Researcher: The target is a bacterial DUF4258 domain-containing protein: MQYFFSEHVFRRMAERSFSPNTIKEVIQNGKTIKEYPDDTPYPSRLILGYDGNRPIHVVSAYDQDDDMEYIITVYEPDTQLWTSDFTKRRN

The starting nanobody, numbered sequentially along its chain, is: QVQLVESGGALVQPGGSLRLSCAASGFTIRNAEMRWYRQAPGKEREWVAGISSDGGSKSYEDSVEGRFTISRDDARNTVYLQMNSLKPEDTAVYYCTKYFEFRVFEVGIYYWGQGTQVTVSS

Predicted structure:
């Protein structure tokens, strides 16, 4: 499994102090909370994980042809927008 | 390791021709849009040409249309840019790129090569 971090994603990670290893662990061991099977060119998903006590949302897509995970975006979910377990959007 | 490696850049006289190659390793170019960009000294990187994943659509920046031809050989994992009737304004570092756009989040993903220098001198 290889991981691709775009320049945009690296910039966001630096702003939020997310390491590449943290993002990889979220993808490997996190909880998939939303799937986008019709996304192109590959299906994407939203994954919840944690860095210590910090919740992290990672959006990624799996390319089965090259065994590669593309990191589309990363962010710390806002408690005003997400339920307290960070798995659902509030109304 | 994942790489795009451009080659074929050279010093050439105006009116000459060059063929650039872009070899991918560690991933396939199959099913991806491939593009060429160039960057002249002191200028922003600009799009030059693109080829769809199946090779059925090719597109070119206006100033190179009719002179440059993009092509792909998916079996060799390589993209080409045939450059004819070269002009001094074509002098630049040429980069190839593998491009995806994910619709749900509207995020474009670019892989960039290292670039190859093309110099067209009088």
């Amino acid at each position: 499994m290889q991981y691709f971090f775009s320049e945009h994603v690296f910039r966001r990670m630096a702003e939020r102090s997310f390491s590449p290893n943290t993002i990889k662990e979220v993808i490997q061991n996190g909880k998939t909370i939303k799937e986008y099977p019709d996304d192109t060119p590959y299906p994407s998903r939203l994954i919840l994980g944690y860095d210590g006590n910090r919740p992290i949302h990672v959006v990624s897509a799996y390319d089965q042809d090259d065994d590669m995970e593309y990191i589309i975006t990363v962010y710390e979910p806002d408690t005003q927008l997400w339920t307290s377990d960070f798995t659902k959007r509030r109304n | 390791q994942v790489q795009l490696v451009e080659s074929g850049g050279a010093l050439v006289q105006p009116g000459g021709s060059l063929r650039l190659s872009c070899a991918a390793s560690g991933f396939t170019i199959r099913n991806a849009e491939m593009r060429w960009y160039r960057q002249a000294p002191g200028k922003e990187r600009e799009w030059v040409a693109g080829i769809s994943s199946d090779g059925g659509s090719k597109s070119y920046e206006d100033s190179v249309e009719g002179r440059f031809t993009i092509s792909r050989d998916d079996a060799r994992n390589t993209v080409y840019l045939q450059m004819n009737s070269l002009k001094p304004e074509d002098t630049a570092v040429y980069y190839c790129t593998k491009y995806f756009e994910f619709r749900v989040f509207e995020v474009g993903i670019y892989y960039w090569g290292q670039g190859t220098q093309v110099t067209v001198s009088s």

Modeller: All structures and binding effects here are predicted by computation, not measured.

Researcher: What do the binder mutations p.Phe105His and p.Gly108Pro do in CDR3?

Modeller: They are predicted to stabilize the complex, and this mutant becomes the baseline. Histidine keeps phenylalanine's packing against target Tyr36, Val59 and Ile72 and adds hydrogen bonds to Asp39 and Ser44, suggesting that a polar ring suits this partly polar patch. Position 108 makes no lasting contact either way, though proline might stiffen the loop.

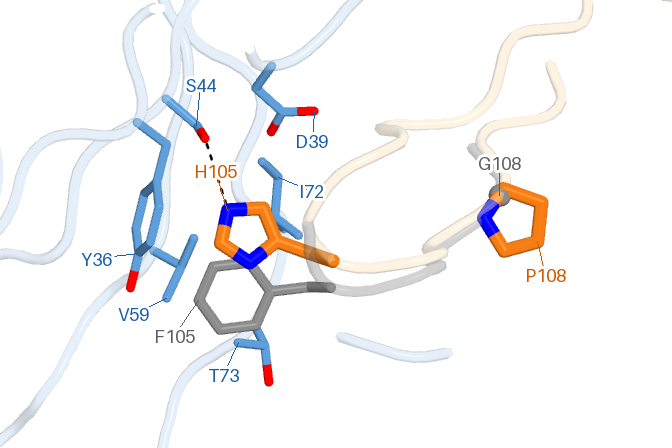
Mutations p.Phe105His and p.Gly108Pro, old side chains gray and new orange, with target residues including Tyr36, Asp39 and Ser44 in blue. Only one of the repeated predictions is pictured each time, with dashes for its possible hydrogen bonds; some don't hold up in repeat predictions, and the text doesn't count them.

Researcher: What about p.Glu101Tyr with p.Phe102Gly, in the same loop?

Modeller: That scores far below the baseline, with no reliable binding arrangement. Binder Glu101 only grazes the target, but Phe102 nestles against target Asp39, Pro41, Tyr42, Ala61, Tyr70 and Ile72. Losing that ring is the likelier cause.

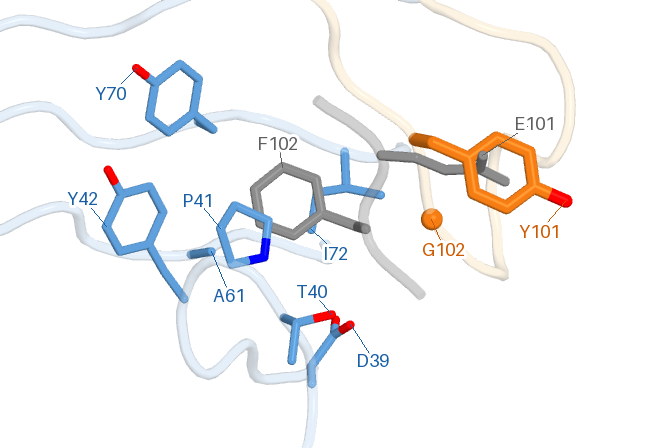
Mutations p.Glu101Tyr and p.Phe102Gly overlaid on the baseline pose, near target Pro41 and Tyr42.

Researcher: And p.Phe102Lys?

Modeller: It is predicted to diminish binding sharply, and the binder's placement becomes uncertain. Lysine would presumably bury a charge in a largely nonpolar pocket.

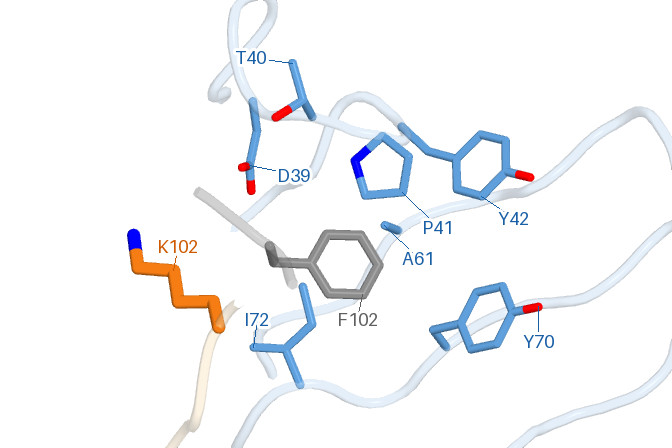
Mutation p.Phe102Lys overlaid on the baseline pose, near target Ala61 and Ile72.

Researcher: How does p.Phe102Leu fare?

Modeller: It is far inferior by the score, again without a dependable pose. Hydrophobicity alone seems insufficient, as leucine lacks phenylalanine's reach and flat face.

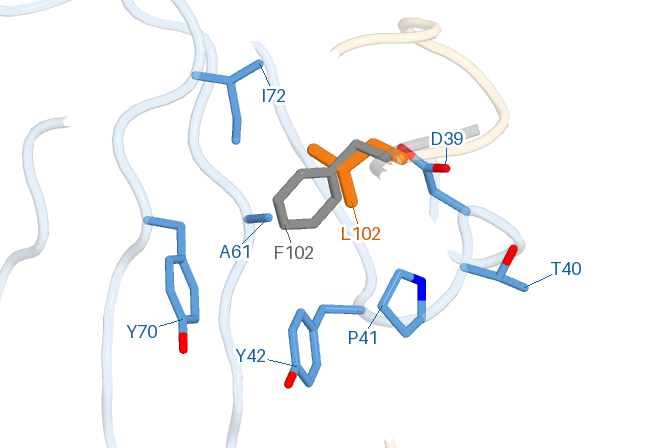
Mutation p.Phe102Leu beside target Pro41, Tyr42 and Tyr70.

Researcher: What about p.Phe100Ile with p.Val104Ala?

Modeller: The pair is predicted to destabilize the complex. Binder residue 100 still meets target Pro41 and Tyr70, while 104 retains target Tyr36 and Asp39, including its backbone hydrogen bond. The smaller side chains may fill these sites less snugly.

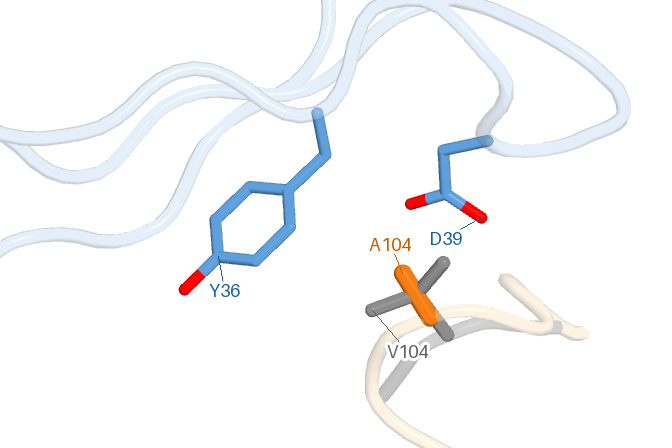
Mutation p.Val104Ala beside target Tyr36 and Asp39.

Researcher: And p.Phe27Asp in CDR1 with p.Tyr111Val in CDR3?

Modeller: This scores level with the baseline, which stays. Where phenylalanine brushes target Asp66, aspartate hydrogen-bonds to Tyr70 but sits near the like charges of Asp63 and Asp66. Valine keeps target Phe4 and loses Tyr70. With other CDR1 contacts also shifting, gains and losses may cancel.

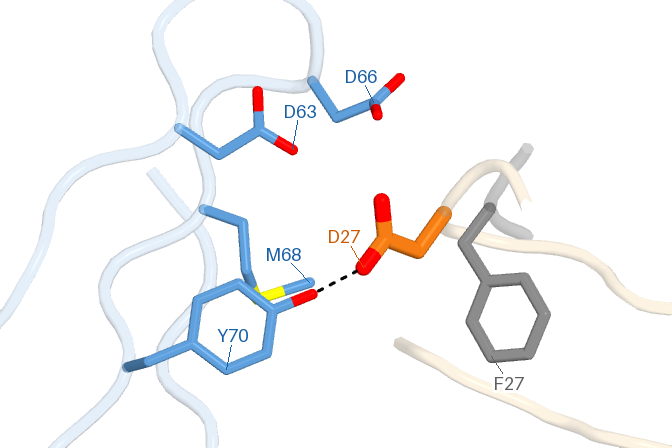
Mutation p.Phe27Asp beside target Asp63, Asp66 and Tyr70.

Researcher: What comes of p.Phe100Val with p.Phe102Leu?

Modeller: They are predicted to destabilize the complex greatly, leaving no trustworthy pose. Both rings against target Pro41 and Tyr70 disappear, though leucine alone already brings a large loss.

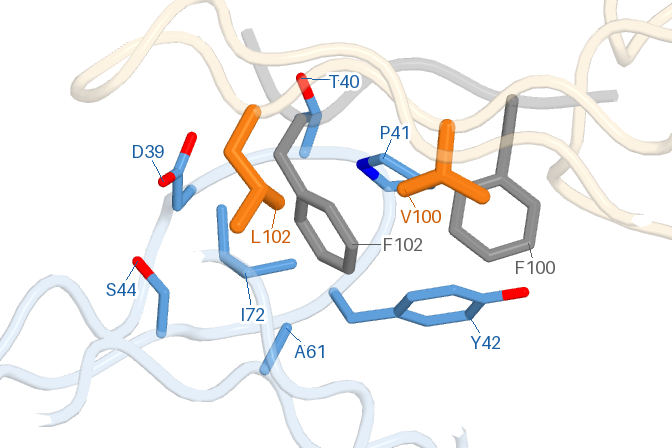
Mutations p.Phe100Val and p.Phe102Leu near target Pro41, Tyr42 and Ile72.

Researcher: And p.Phe100Trp?

Modeller: It scores far below the baseline and cannot be placed reliably. Tryptophan may be too bulky for phenylalanine's seat against target Pro41 and Tyr70.

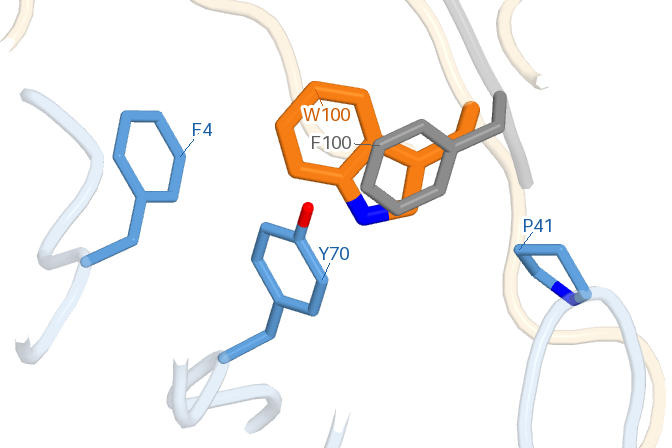
Mutation p.Phe100Trp beside target Phe4, Pro41 and Tyr70.

Researcher: What about p.Gly26Lys in CDR1 with p.Tyr110Phe in CDR3?

Modeller: Predicted binding is about unchanged, and neither is kept. Lysine grazes target Gln2, where glycine has no lasting contact, and either ring at 110 only skims target Phe4. Both side chains appear peripheral.

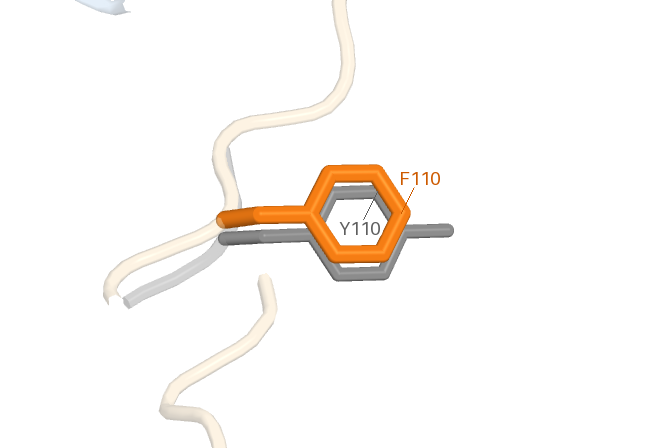
Mutation p.Tyr110Phe, with no target residue near enough to draw.

Researcher: And p.Tyr111Phe?

Modeller: It is predicted to boost binding and joins the baseline. The ring keeps target Phe4 and Tyr70 and gains Met68, perhaps settling better into this nonpolar patch without its hydroxyl. Elsewhere, binder Arg103 gains a hydrogen bond to target Asp38's backbone, while binder Asn31 loses one to target Asp65.

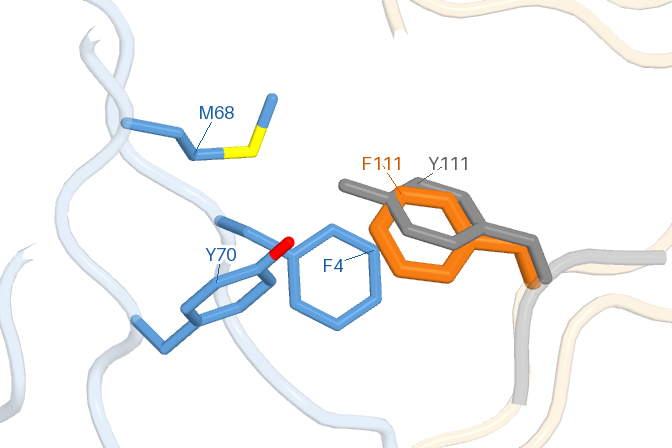
Mutation p.Tyr111Phe beside target Phe4, Met68 and Tyr70.

Researcher: How do p.Phe100Val and p.Phe102Tyr fare?

Modeller: By the score they are far inferior, with no credible pose. Valine may cover target Pro41 and Tyr70 poorly, and tyrosine's hydroxyl may crowd the pocket around 102, but their effects cannot be separated.

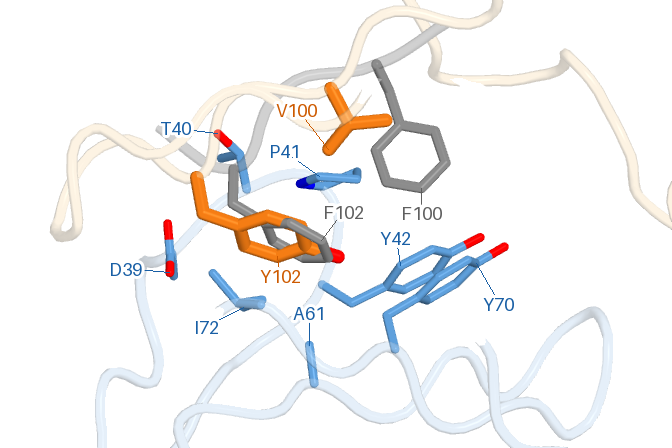
Mutations p.Phe100Val and p.Phe102Tyr near target Pro41, Ala61 and Tyr70.

Researcher: What about p.Tyr110Glu with p.Phe111Tyr?

Modeller: This mutant scores below the baseline. Position 110 still just brushes target Phe4, 111 loses target Met68, and binder Lys98 loses its salt bridge to target Asp66. Undoing the earlier gain at 111 could suffice to explain it.

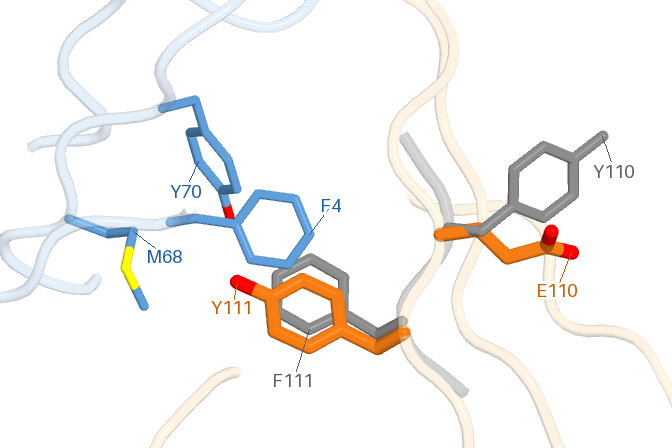
Mutations p.Tyr110Glu and p.Phe111Tyr near target Phe4, Met68 and Tyr70.

Researcher: And p.Arg103Thr with p.Phe111Tyr?

Modeller: Together they are predicted to diminish binding greatly. Threonine keeps the backbone bonds to target Asp39 and Thr40 and bonds further to Thr40, but lacks arginine's link to Asp38. Tyrosine retains only target Phe4, and the binder's Lys98 salt bridge breaks. The added hydrogen bonds apparently cannot compensate.

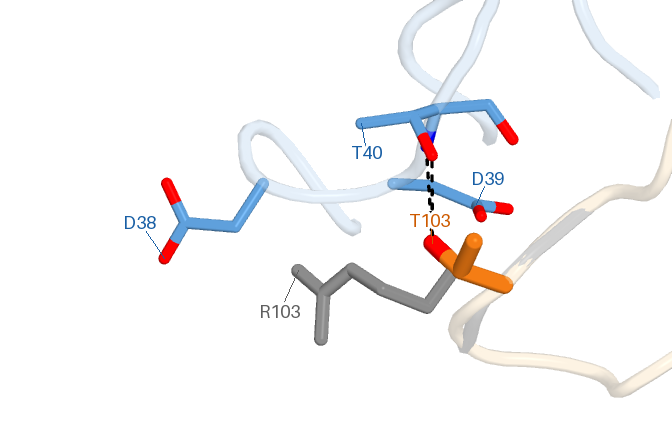
Mutation p.Arg103Thr beside target Asp38, Asp39 and Thr40.

Researcher: What do p.Arg103Asn and p.Val104Lys do?

Modeller: They are inferior by the score. Asparagine trades the bond to target Asp38's backbone for one to Thr40, while lysine keeps valine's contacts and adds a salt bridge to Asp38. That bridge may not repay losing arginine's reach or valine's compact shape.

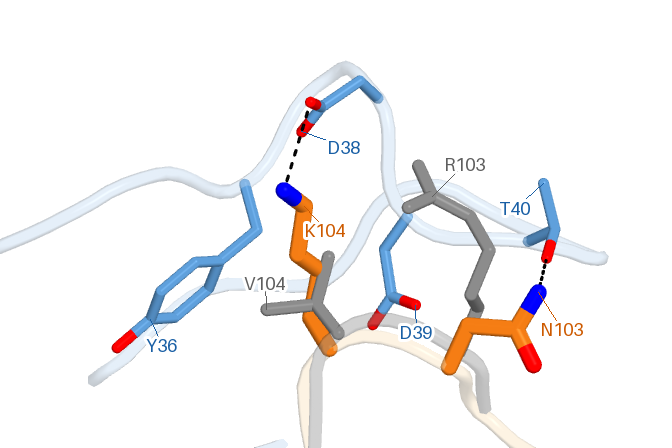
Mutations p.Arg103Asn and p.Val104Lys near target Tyr36, Asp38 and Thr40.

Researcher: And p.Val104Asn with p.Phe111Tyr?

Modeller: The mutant scores far below the baseline, its pose unresolved. Beyond the reversion at 111, polar asparagine probably replaces valine poorly against the target's Tyr36 ring.

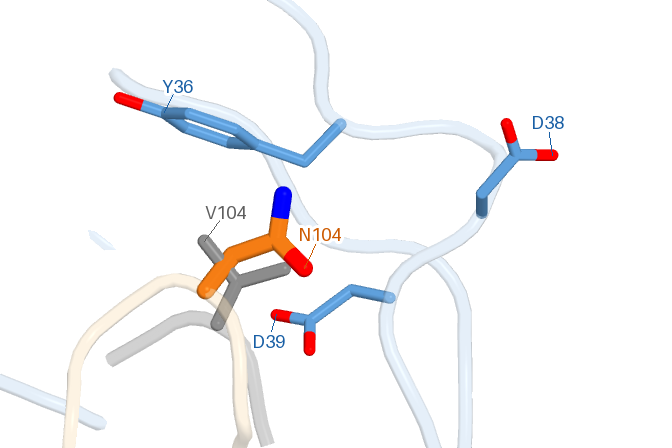
Mutation p.Val104Asn beside target Tyr36, Asp38 and Asp39.

Researcher: What about p.Phe102Trp with p.Arg103Gln?

Modeller: They are predicted to destabilize the complex. Tryptophan keeps phenylalanine's contacts and adds target Thr40, while glutamine preserves the backbone bonds but loses target Asp38. Either could be responsible, though the milder loss than with other replacements at 102 suggests the pocket can accommodate this ring.

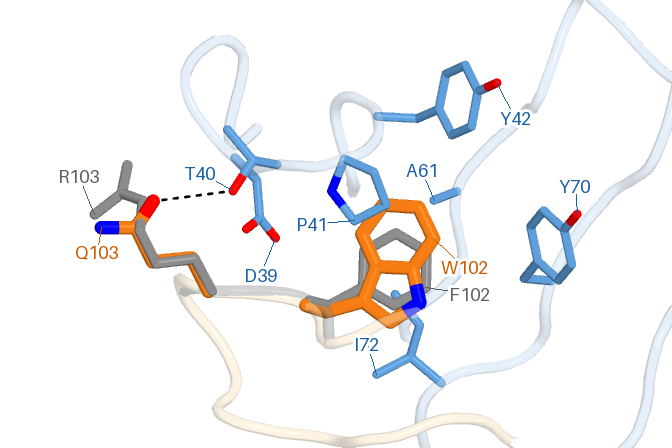
Mutations p.Phe102Trp and p.Arg103Gln near target Asp39, Thr40 and Tyr42.

Researcher: And p.Thr28Tyr in CDR1?

Modeller: It roughly ties with the baseline and is not kept. The hydrogen bond to target Asp66 persists and uses the binder's backbone, so the side chain seems to matter little.

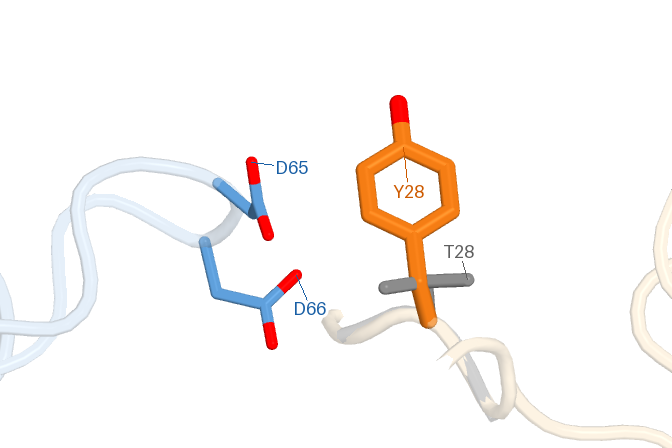
Mutation p.Thr28Tyr beside target Asp65 and Asp66.

Researcher: How do p.Phe102Leu and p.Val107Met fare?

Modeller: They are predicted to diminish binding severely. Leucine loses target Pro41, Tyr42 and Tyr70, while methionine, like valine, rests on Ile72. Binder His105 also loses its bond to target Asp39. Given its effect alone, leucine is the likely cause.

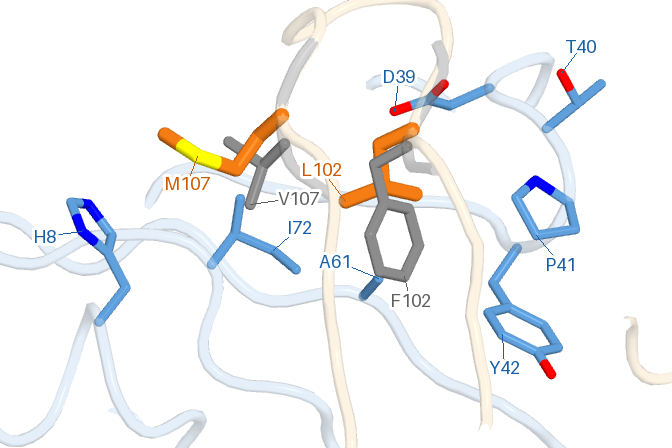
Mutations p.Phe102Leu and p.Val107Met near target Asp39, Ala61 and Ile72.

Researcher: And p.Ala32Gly in CDR1 with p.Phe111Tyr?

Modeller: This mutant scores above the baseline and replaces it. Tyrosine keeps target Phe4 and Tyr70, losing Met68 but hydrogen-bonding to Tyr70. Binder Gly26 gains a backbone bond to target Gln2, and the binder's Lys98 salt bridge goes. Reverting 111 alone would restore a lower-scoring design, so glycine appears responsible. Neither residue at 32 makes lasting target contact, so the contacts leave its effect unexplained.

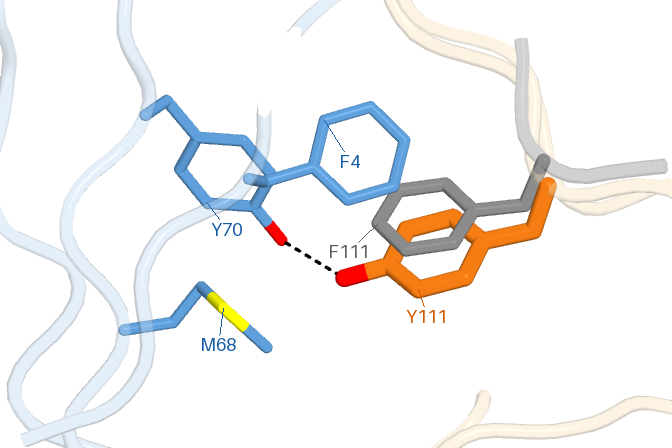
Mutation p.Phe111Tyr beside target Phe4, Met68 and Tyr70.

Researcher: Which design is best overall?

Modeller: The one carrying p.Ala32Gly, p.Phe105His and p.Gly108Pro. It scores far above the start, with a moderately confident predicted interface: QVQLVESGGALVQPGGSLRLSCAASGFTIRNGEMRWYRQAPGKEREWVAGISSDGGSKSYEDSVEGRFTISRDDARNTVYLQMNSLKPEDTAVYYCTKYFEFRVHEVPIYYWGQGTQVTVSS

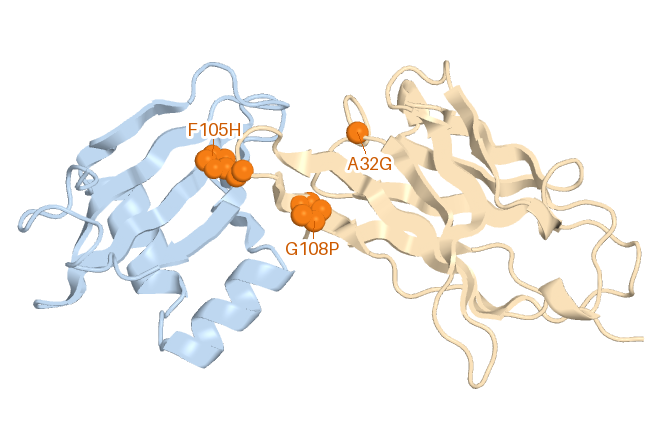
The final complex, target pale blue and binder pale orange, with side chains that differ from the start as orange spheres.

Researcher: What does this target want from a binder?

Modeller: The predictions favor an interface carried by CDR3. Binder Phe102 fills the pocket formed by target Pro41, Tyr42, Ala61, Tyr70 and Ile72, with binder Phe100 alongside. Around the target's Tyr36 to Thr40 stretch, they favor a long arginine at 103, a compact nonpolar valine at 104 and a histidine at 105 that both packs and hydrogen-bonds. Binder Val107 and Ile109 cover target Ile72 and Phe4, with phenylalanine or tyrosine at 111 nearby. In CDR1, glycine is favored at 32, at least alongside Tyr111.

They disfavor small, aliphatic or charged residues at 102 and tryptophan at 100. Paired mutations also argue, less directly, against shrinking 100 or replacing the binder's Arg103 or Val104, even for an extra hydrogen bond or salt bridge.